# Fitting an antibody Fv to a basic surface of ribosomal protein uL18

A surface crowded with lysine and arginine poses an awkward chemical problem. Its charges invite acidic partners, but pairing them means stripping away water, and between them lie hydrophobic side chains and exposed backbone with needs of their own. The site here was such a surface, on the large ribosomal subunit protein uL18 of Protochlamydia amoebophila.

Target sequence: MINQANKTAKLRVKRAVRVRKHLRGTGLKPRLCVVKSNSHIQAQLIDDETGTTLGGTATFAKEYRNTEFCKKNKASARKLGEQIAEIAKSKNIKEVVFDRGPFKYHGILAELANAARAGGLQF

Starting antibody Fv: VH: QVQLVQSGAEVKKPGASVKVSCKGSGYTSDQYENHWVRQAPGQRLEWIGEISIVYGRKKYNQKFKGRVTLTVDISASTAYMELSSLRSEDTAVYYCARNLGPTSDQMEIWGQGTLVTVSS VL: DVVMTQSPLSLPVTPGEPASISCRSSQSLLDDEDYNFLNWYLQKPGQSPQLLIYGASKRASGVPDRFSGSGSGTDFTLKISRVEAEDVGVYYCMQDLYVPYTFGQGTKVEIK

Backbone model:
Amino acid sequence: MINQANKTAKLRVKRAVRVRKHLRGTGLKPRLCVVKSNSHIQAQLIDDETGTTLGGTATFAKEYRNTEFCKKNKASARKLGEQIAEIAKSKNIKEVVFDRGPFKYHGILAELANAARAGGLQF
Amino acid sequence: QVQLVQSGAEVKKPGASVKVSCKGSGYTSDQYENHWVRQAPGQRLEWIGEISIVYGRKKYNQKFKGRVTLTVDISASTAYMELSSLRSEDTAVYYCARNLGPTSDQMEIWGQGTLVTVSS
Amino acid sequence: DVVMTQSPLSLPVTPGEPASISCRSSQSLLDDEDYNFLNWYLQKPGQSPQLLIYGASKRASGVPDRFSGSGSGTDFTLKISRVEAEDVGVYYCMQDLYVPYTFGQGTKVEIK
């Protein structure tokens, strides 16, 4: 029982390291992780070496509540892209590793990525 | 310059298997999908399946389910398509194709093609 | 499977003249993000296919602006404003929304 829990934790660490070998962010070149749900979009800058989020933005964030940017649409995607580029700039981050996950590159995802590039991010 | 180089032509008997390789070079990222498409003589292009290099996700044309296996060797930047239980109808040129990076989703770069001939 | 139907299947052209190829899908290729999963490929004689148009209307890198795509949903068109000798080959439309991804029959464009 206790040995199973420890074994599971060790296997998860091994798997996480292997899966992210080629898609890893650092403090200088973080991973820009974009996630789409049914209703929302989220973008995060992740340092995989420390396991921390350097910054993030989402349509469900309090600052977007009751605005035109609280929904899963292209306008919100552009706003989040602009925001994540500003966050990166404030932390002297110029390059990122773009992580689109399982999503096809079009529509909302492309709008966010294009806005982030227009804001100066390189990927 | 990004390139895809495929293994050479193969002649096989019915019932055998063939494994075609597709080696990529010139990429700055491992974040791509490797597609396989075939073209029988005088016929249209036919999509076989795809494999996501980074995520390992596979999608297959159900027409080939049970006969096709897609794999990758990330360290060699090489994708493989193995087609088993070959029939004469499998005679075709087999192409691999990939998107260029994480901000594209199309078959942008194509290998030169591999002729597989299945004959008695 | 989504059936892709091209018209015409053979298109003899005079250099300098326009050409137009129609593609119809058996299902809508427009998704909930207002994107059309319709692509156009050219296969020149003896060569691998090459991407011309994606998203119904967007030119791939390096594709001359004489190529344009249009349409939405189930009806799509590829136009070549002025055909050049290097444009000969077989043109395929292709959908990549529904698995399996499927191609049209091809339209053979040749100089008459």
């Amino acid at each position: 029982m206790i040995n199973q829990a420890n074994k599971t934790a060790k296997l998860r660490v091994k798997r996480a390291v292997r899966v992210r070998k080629h898609l890893r962010g650092t403090g200088l070149k973080p991973r820009l992780c974009v996630v789409k749900s049914n209703s929302h979009i989220q973008a995060q800058l992740i340092d995989d070496e420390t396991g921390t989020t350097l910054g993030g933005t989402a349509t469900f964030a309090k600052e977007y509540r009751n605005t035109e940017f609280c929904k899963k649409n292209k306008a919100s995607a552009r706003k989040l892209g602009e925001q994540i580029a500003e966050i990166a700039k404030s932390k002297n981050i110029k390059e990122v590793v773009f992580d689109r996950g399982p999503f096809k590159y079009h529509g909302i995802l492309a709008e966010l990525a294009n806005a982030a590039r227009a804001g100066g991010l390189q990927f | 310059q990004v390139q895809l180089v495929q293994s050479g032509a193969e002649v096989k008997k019915p019932g055998a298997s063939v494994k075609v390789s597709c080696k990529g070079s010139g990429y700055t990222s491992d974040q791509y999908e490797n597609h396989w498409v075939r073209q029988a003589p005088g016929q249209r292009l036919e999509w076989i399946g795809e494999i996501s290099i980074v995520y390992g996700r596979k999608k297959y044309n159900q027409k080939f389910k049970g006969r096709v296996t897609l794999t990758v060797d990330i360290s060699a930047s090489t994708a493989y398509m193995e087609l088993s239980s070959l029939r004469s109808e499998d005679t075709a040129v087999y192409y691999c194709a990939r998107n260029l990076g994480p901000t594209s989703d199309q078959m942008e770069i194509w290998g030169q093609g591999t002729l597989v001939t299945v004959s008695s | 499977d989504v059936v892709m139907t091209q018209s015409p299947l053979s298109l003899p052209v005079t250099p300098g003249e326009p050409a137009s190829i129609s593609c119809r899908s058996s299902q809508s290729l427009l998704d909930d993000e207002d994107y059309n999963f319709l692509n156009w490929y050219l296969q020149k004689p003896g060569q691998s296919p090459q991407l011309l148009i994606y998203g119904a209307s967007k030119r791939a890198s390096g594709v001359p602006d004489r190529f344009s795509g249009s349409g939405s949903g189930t009806d799509f068109t590829l136009k070549i404003s002025r055909v050049e000798a290097e444009d000969v080959g077989v043109y395929y439309c292709m959908q990549d929304l529904y698995v399996p991804y499927t191609f049209g029959q091809g339209t053979k464009v040749e100089i008459k």

All structures and binding changes described here were computed predictions, not laboratory observations. Numbering runs sequentially along each chain, without an antibody scheme. Binder residues are marked VH or VL, and unmarked residues belong to the target.

## 1. VH E33Y

In the starting design, VH E33 in CDR-H1 formed a salt bridge with R100. With tyrosine there, predicted target engagement improved, and the variant became the best design so far.

The tyrosine only grazed R100. Nearby, VH Y55 settled against that arginine and gave up its hydrogen bonds to D99 and the G101 backbone. The salt bridge was apparently dispensable, although these contacts did not explain the gain.

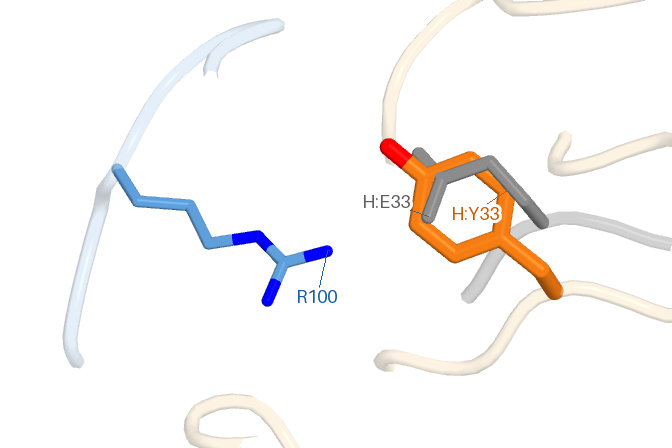
VH E33Y beside target R100, with the old side chain in gray, the new one in orange and the target residue in blue. Throughout, dashed lines are the polar contacts of just the one model drawn; the text follows the consensus of the predictions, so the two can differ.

## 2. VH Q31E/Y55R

VH Q31 in CDR-H1 lay against L23 and hydrogen-bonded to the F98 backbone, while VH Y55 in CDR-H2 rested on R100. The predicted effect of Q31E/Y55R on binding was negative, and the pair was dropped.

The arginine found a salt bridge with D99, but the glutamate lost the backbone bond and scarcely reached L23. A carboxylate cannot donate a hydrogen bond as an amide can, which may have mattered, though either mutation could have been responsible.

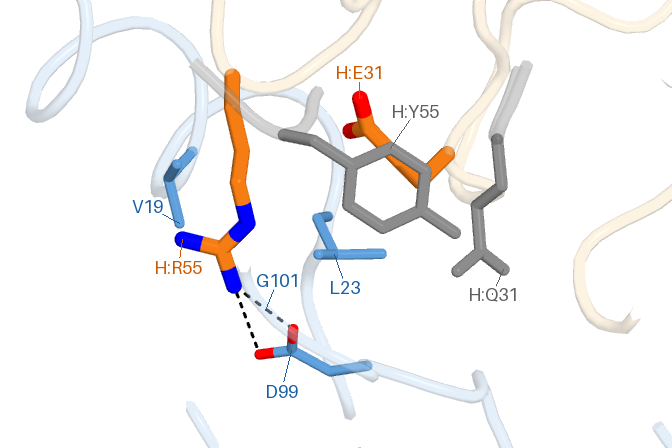
VH Q31E/Y55R with target V19, L23, D99 and G101, the old binder overlaid on the new pose.

## 3. VH Q31N/Y55F

This variant shortened the amide that touched L23 and the F98 backbone, and removed the hydroxyl from the ring on R100. Introducing both produced no real shift in predicted binding, and neither was kept.

The pose moved. VH N31 retained the backbone bond, and VH F55 lay against R31, V97 and D99, but VH positions 31 and 54 left L23 and VH P102 left F98. Gains and losses may simply have cancelled.

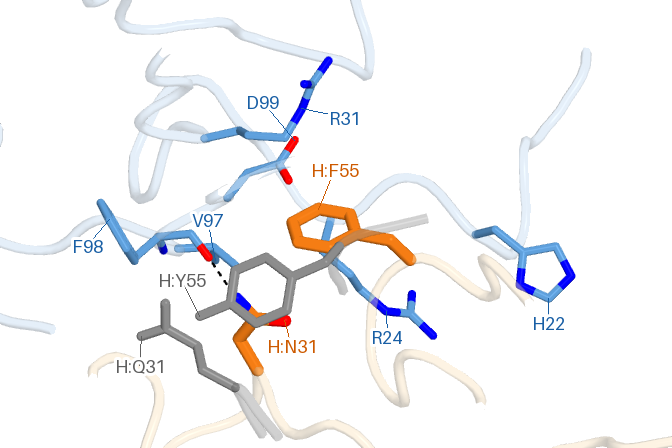
VH Q31N/Y55F with target H22, R24, R31, V97, F98 and D99, the old binder overlaid on the new pose.

## 4. VH Y55M/T103V

Besides replacing the tyrosine on R100, this variant altered VH T103 in CDR-H3, which nestled among F98, Y105, R117 and F123 and hydrogen-bonded to R117. For modelled binding, the pair was harmful and was discarded.

Valine is about the size of threonine but has no hydroxyl, and it lost both the R117 bond and the F98 contact. The methionine merely brushed L23. Either loss of fit could account for the decline.

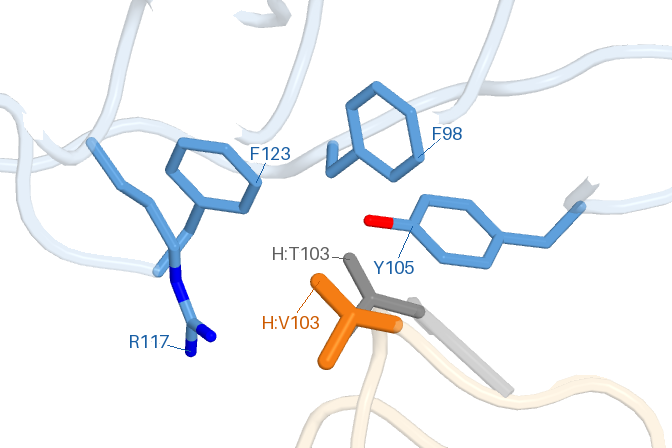
VH T103V among target F98, Y105, R117 and F123.

## 5. VH Y33D

Aspartate replaced the VH tyrosine that grazed R100. From the calculation, one would expect this variant to bind more weakly than the best design so far, so tyrosine stayed.

The short acid hardly reached R100 and formed no salt bridge, while VH Y55 returned from R100 to G101. Both acids thus fared worse than tyrosine, suggesting that aromatic bulk, perhaps by positioning its neighbours, counted for more here than charge.

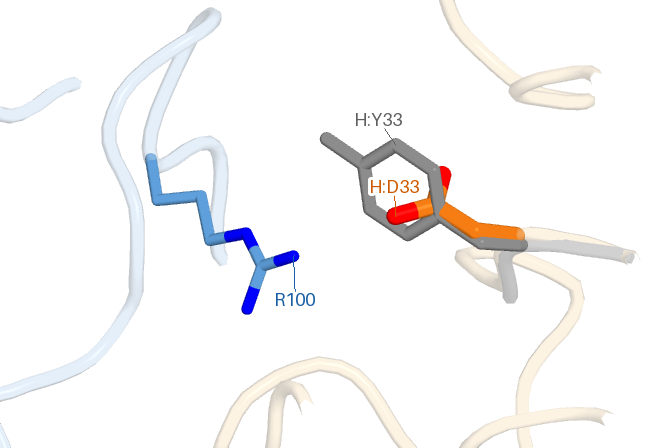
VH Y33D beside target R100, the old binder overlaid on the new pose.

## 6. VH T103I / VL D96W

VH T103 sat between R117 and the aromatic cluster of F98, Y105 and F123, and VL D96 in CDR-L3 bonded to K104 through its backbone. With isoleucine and tryptophan in their places, the upshot was far worse predicted binding, and both were rejected.

No reliable pose emerged, so there were no new contacts to read. Both side chains grew, making crowding plausible, but the cause remained unresolved.

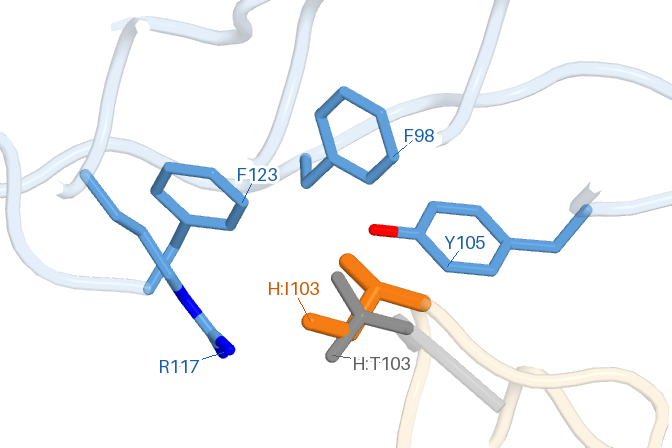
VH T103I with target F98, Y105, R117 and F123.

## 7. VH V54P/Y55F

In CDR-H2, VH V54 touched H22 and L23, and VH Y55 still rested on R100. With V54P/Y55F, computed target engagement improved over the best design so far, and both mutations joined VH E33Y.

In a shifted pose, the proline met L23 and V97, and the phenylalanine spread across R31, V97, F98 and D99. Salt bridges appeared from VH D30 to K29 and from VH R57 to D99. Phenylalanine had brought no net gain alongside VH Q31N, so proline may have helped by restraining the loop, but neither mutation was tested alone.

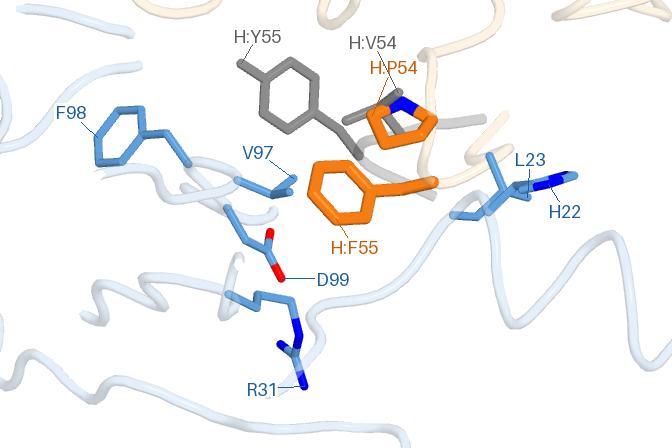
VH V54P/Y55F with target H22, L23, R31, V97, F98 and D99, the old binder overlaid on the new pose.

## 8. VH D30I/P54E

These mutations replaced the CDR-H1 aspartate paired with K29 and the proline lying on L23 and V97. Their predicted effect on binding was strongly negative, and they were not retained.

The pose moved again, with VH I30 against H22. VH E54 paired with R20 but also approached the like charge of D99, and VH F55 slid from R31 and V97 toward G101 and P102. The lost K29 bridge, the repulsion and the displaced ring could all have contributed.

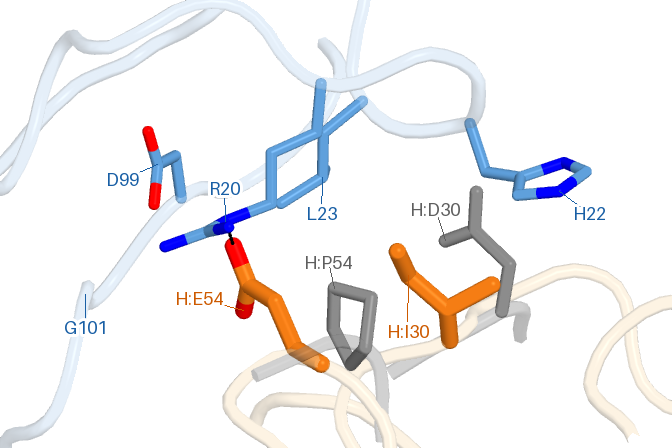
VH D30I/P54E with target R20, H22, L23, D99 and G101, the old binder overlaid on the new pose.

## 9. VH I53V / VL F37L

VH I53 in CDR-H2 had no persistent target contact, whereas VL F37 in CDR-L1 leaned on K104 and H106. Introducing the smaller valine and leucine gave an improvement in predicted binding, and both were carried forward.

The valine likewise stayed clear of the target, and the leucine kept only K104. Packing of VH I74 on L23 and of VL E33 on H106 also disappeared. The contacts offered no explanation for the gain, nor any way to assign it to one mutation.

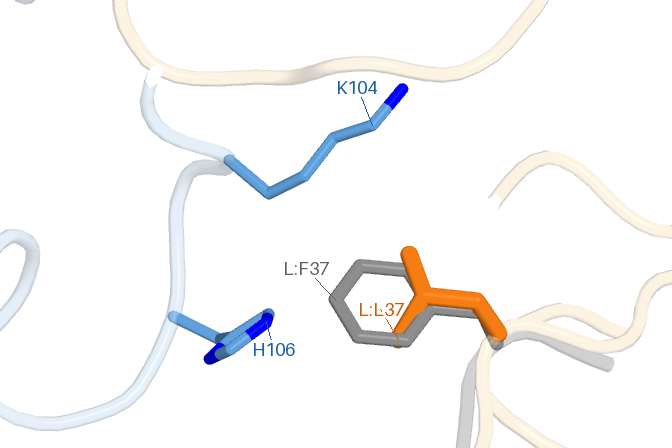
VL F37L beside target K104 and H106.

## 10. VL E33A

VL E33 in CDR-L1 formed a salt bridge with K36, lay against I108 and hydrogen-bonded to its backbone. For computed binding, cutting it back to alanine was harmful, so glutamate remained.

The alanine touched K74, G107 and I108, with a bond from its own backbone to K74. The pose shifted, however, and even the bridge from VH D30 to K29 broke. The glutamate's polar contacts probably helped to orient the whole Fv.

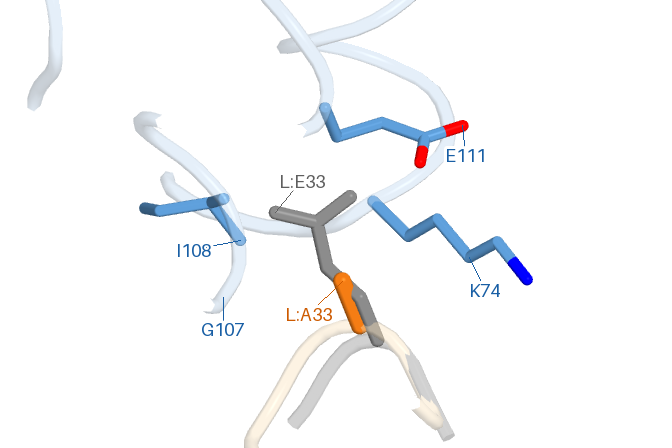
VL E33A with target K74, G107, I108 and E111, the old binder overlaid on the new pose.

## 11. VH Y33N/P54I

In the best design so far, VH Y33 now hydrogen-bonded to the G101 backbone, and VH P54 lay against R24 and V97. One would expect the Y33N/P54I variant to bind far more weakly, according to the model, and it was set aside.

The asparagine made no lasting contact, presumably for lack of reach. The isoleucine held R24, adding a bond through its own backbone, but lost V97, and VH D30 parted from K29. Both loops seemed to have suffered.

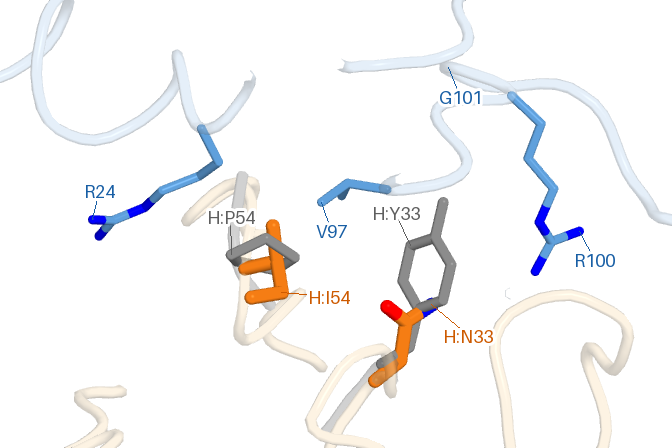
VH Y33N/P54I with target R24, V97, R100 and G101.

## 12. VH F55I

Isoleucine replaced the ring that covered R31, V97, F98 and D99. Put simply, this variant was predicted to bind about as well, and phenylalanine stayed.

The isoleucine kept V97 and D99 and reached L23, with a hydrogen bond between their backbones. VH Q31 gained a bond to the V96 backbone, and VH Y33 switched from G101 to R100. An aromatic ring therefore seemed unnecessary at VH 55 when other contacts compensated.

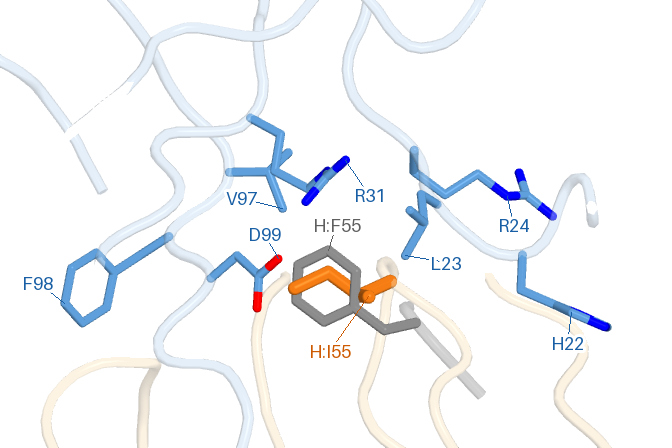
VH F55I with target H22, L23, R24, R31, V97, F98 and D99.

## 13. VH Q31Y/P54Y

Tyrosines replaced VH Q31, which touched V97 and bonded to the F98 backbone, and VH P54, which rested on R24 and V97. Predicted target engagement was greatly reduced relative to the best design so far, and neither was kept.

In the altered pose, VH Y31 had no stable partner, VH Y54 lay on L23, and the K29 bridge was gone. The rings may have been too bulky to sit beside V97. Each replacement of the proline had fared badly, though always together with another mutation.

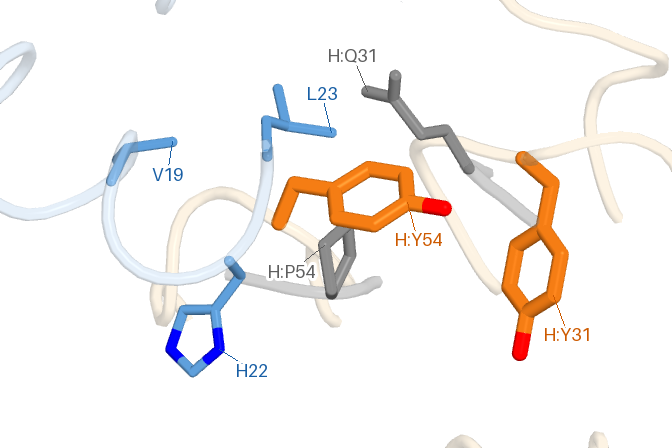
VH Q31Y/P54Y with target V19, H22 and L23, the old binder overlaid on the new pose.

## 14. VH T103M / VL Y35L

VH T103 still occupied the aromatic cluster and bonded to R117, while VL Y35 in CDR-L1 bonded to K74 and covered H106 and G107. The modelled effect of methionine and leucine on binding was strongly negative, and both were dropped.

The methionine kept Y105, R117 and F123 but lost F98, and the leucine retained only H106. Each mutation removed a hydroxyl along with a hydrogen bond to a basic residue, a likely cost that could not be divided between them.

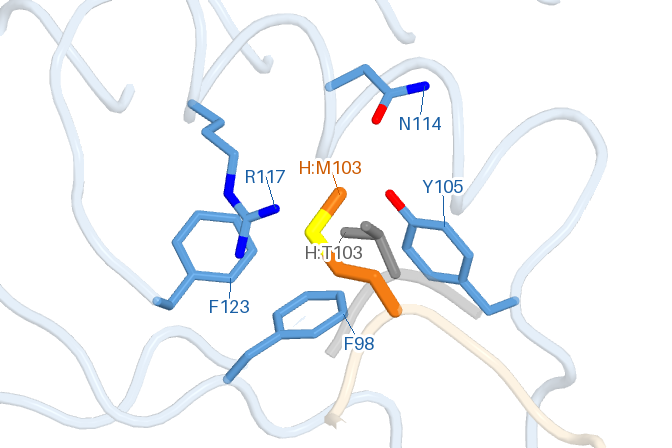
VH T103M with target F98, Y105, N114, R117 and F123.

## The final design and what the target favors

The overall best was variant 9, carrying VH E33Y/I53V/V54P/Y55F and VL F37L. It was predicted to bind far better than the start, with moderate confidence in the modelled interface.

Final sequence: VH: QVQLVQSGAEVKKPGASVKVSCKGSGYTSDQYYNHWVRQAPGQRLEWIGEISVPFGRKKYNQKFKGRVTLTVDISASTAYMELSSLRSEDTAVYYCARNLGPTSDQMEIWGQGTLVTVSS VL: DVVMTQSPLSLPVTPGEPASISCRSSQSLLDDEDYNLLNWYLQKPGQSPQLLIYGASKRASGVPDRFSGSGSGTDFTLKISRVEAEDVGVYYCMQDLYVPYTFGQGTKVEIK

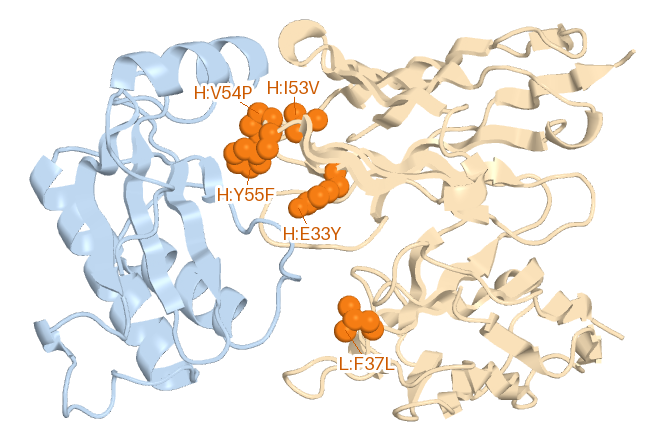
The whole final complex, with the target in pale blue, the binder in pale orange and side chains that differ from the start as orange spheres.

The predictions favor a binder that follows the target from V97 to I108, combining backbone hydrogen bonds with compact packing. That means an amide at VH 31 for the F98 backbone, tyrosine at VH 33 near G101, and proline at VH 54 beside phenylalanine or isoleucine at VH 55, both on V97. Small, polar threonine appears to suit VH 103, and leucine suffices at VL 37. The preferences at VH 31, 54 and 103 and VL 37 rest on paired mutations and are less certain.

Around this core, the predictions favor acids that reach lysines, most clearly VL E33 at K36 and probably VH D30 at K29, along with VL Y35 at K74. The bridges from VH D105 to R100, VH R57 to D99 and VL D32 to K72 also belong to the interface, but those positions were never varied. The results argue against acids at VH 33 and, more tentatively, against charge or bulk at VH 31 and 54 or losing the hydroxyls of VH T103 and VL Y35. Even on this basic surface, a new salt bridge did not guarantee better predicted binding.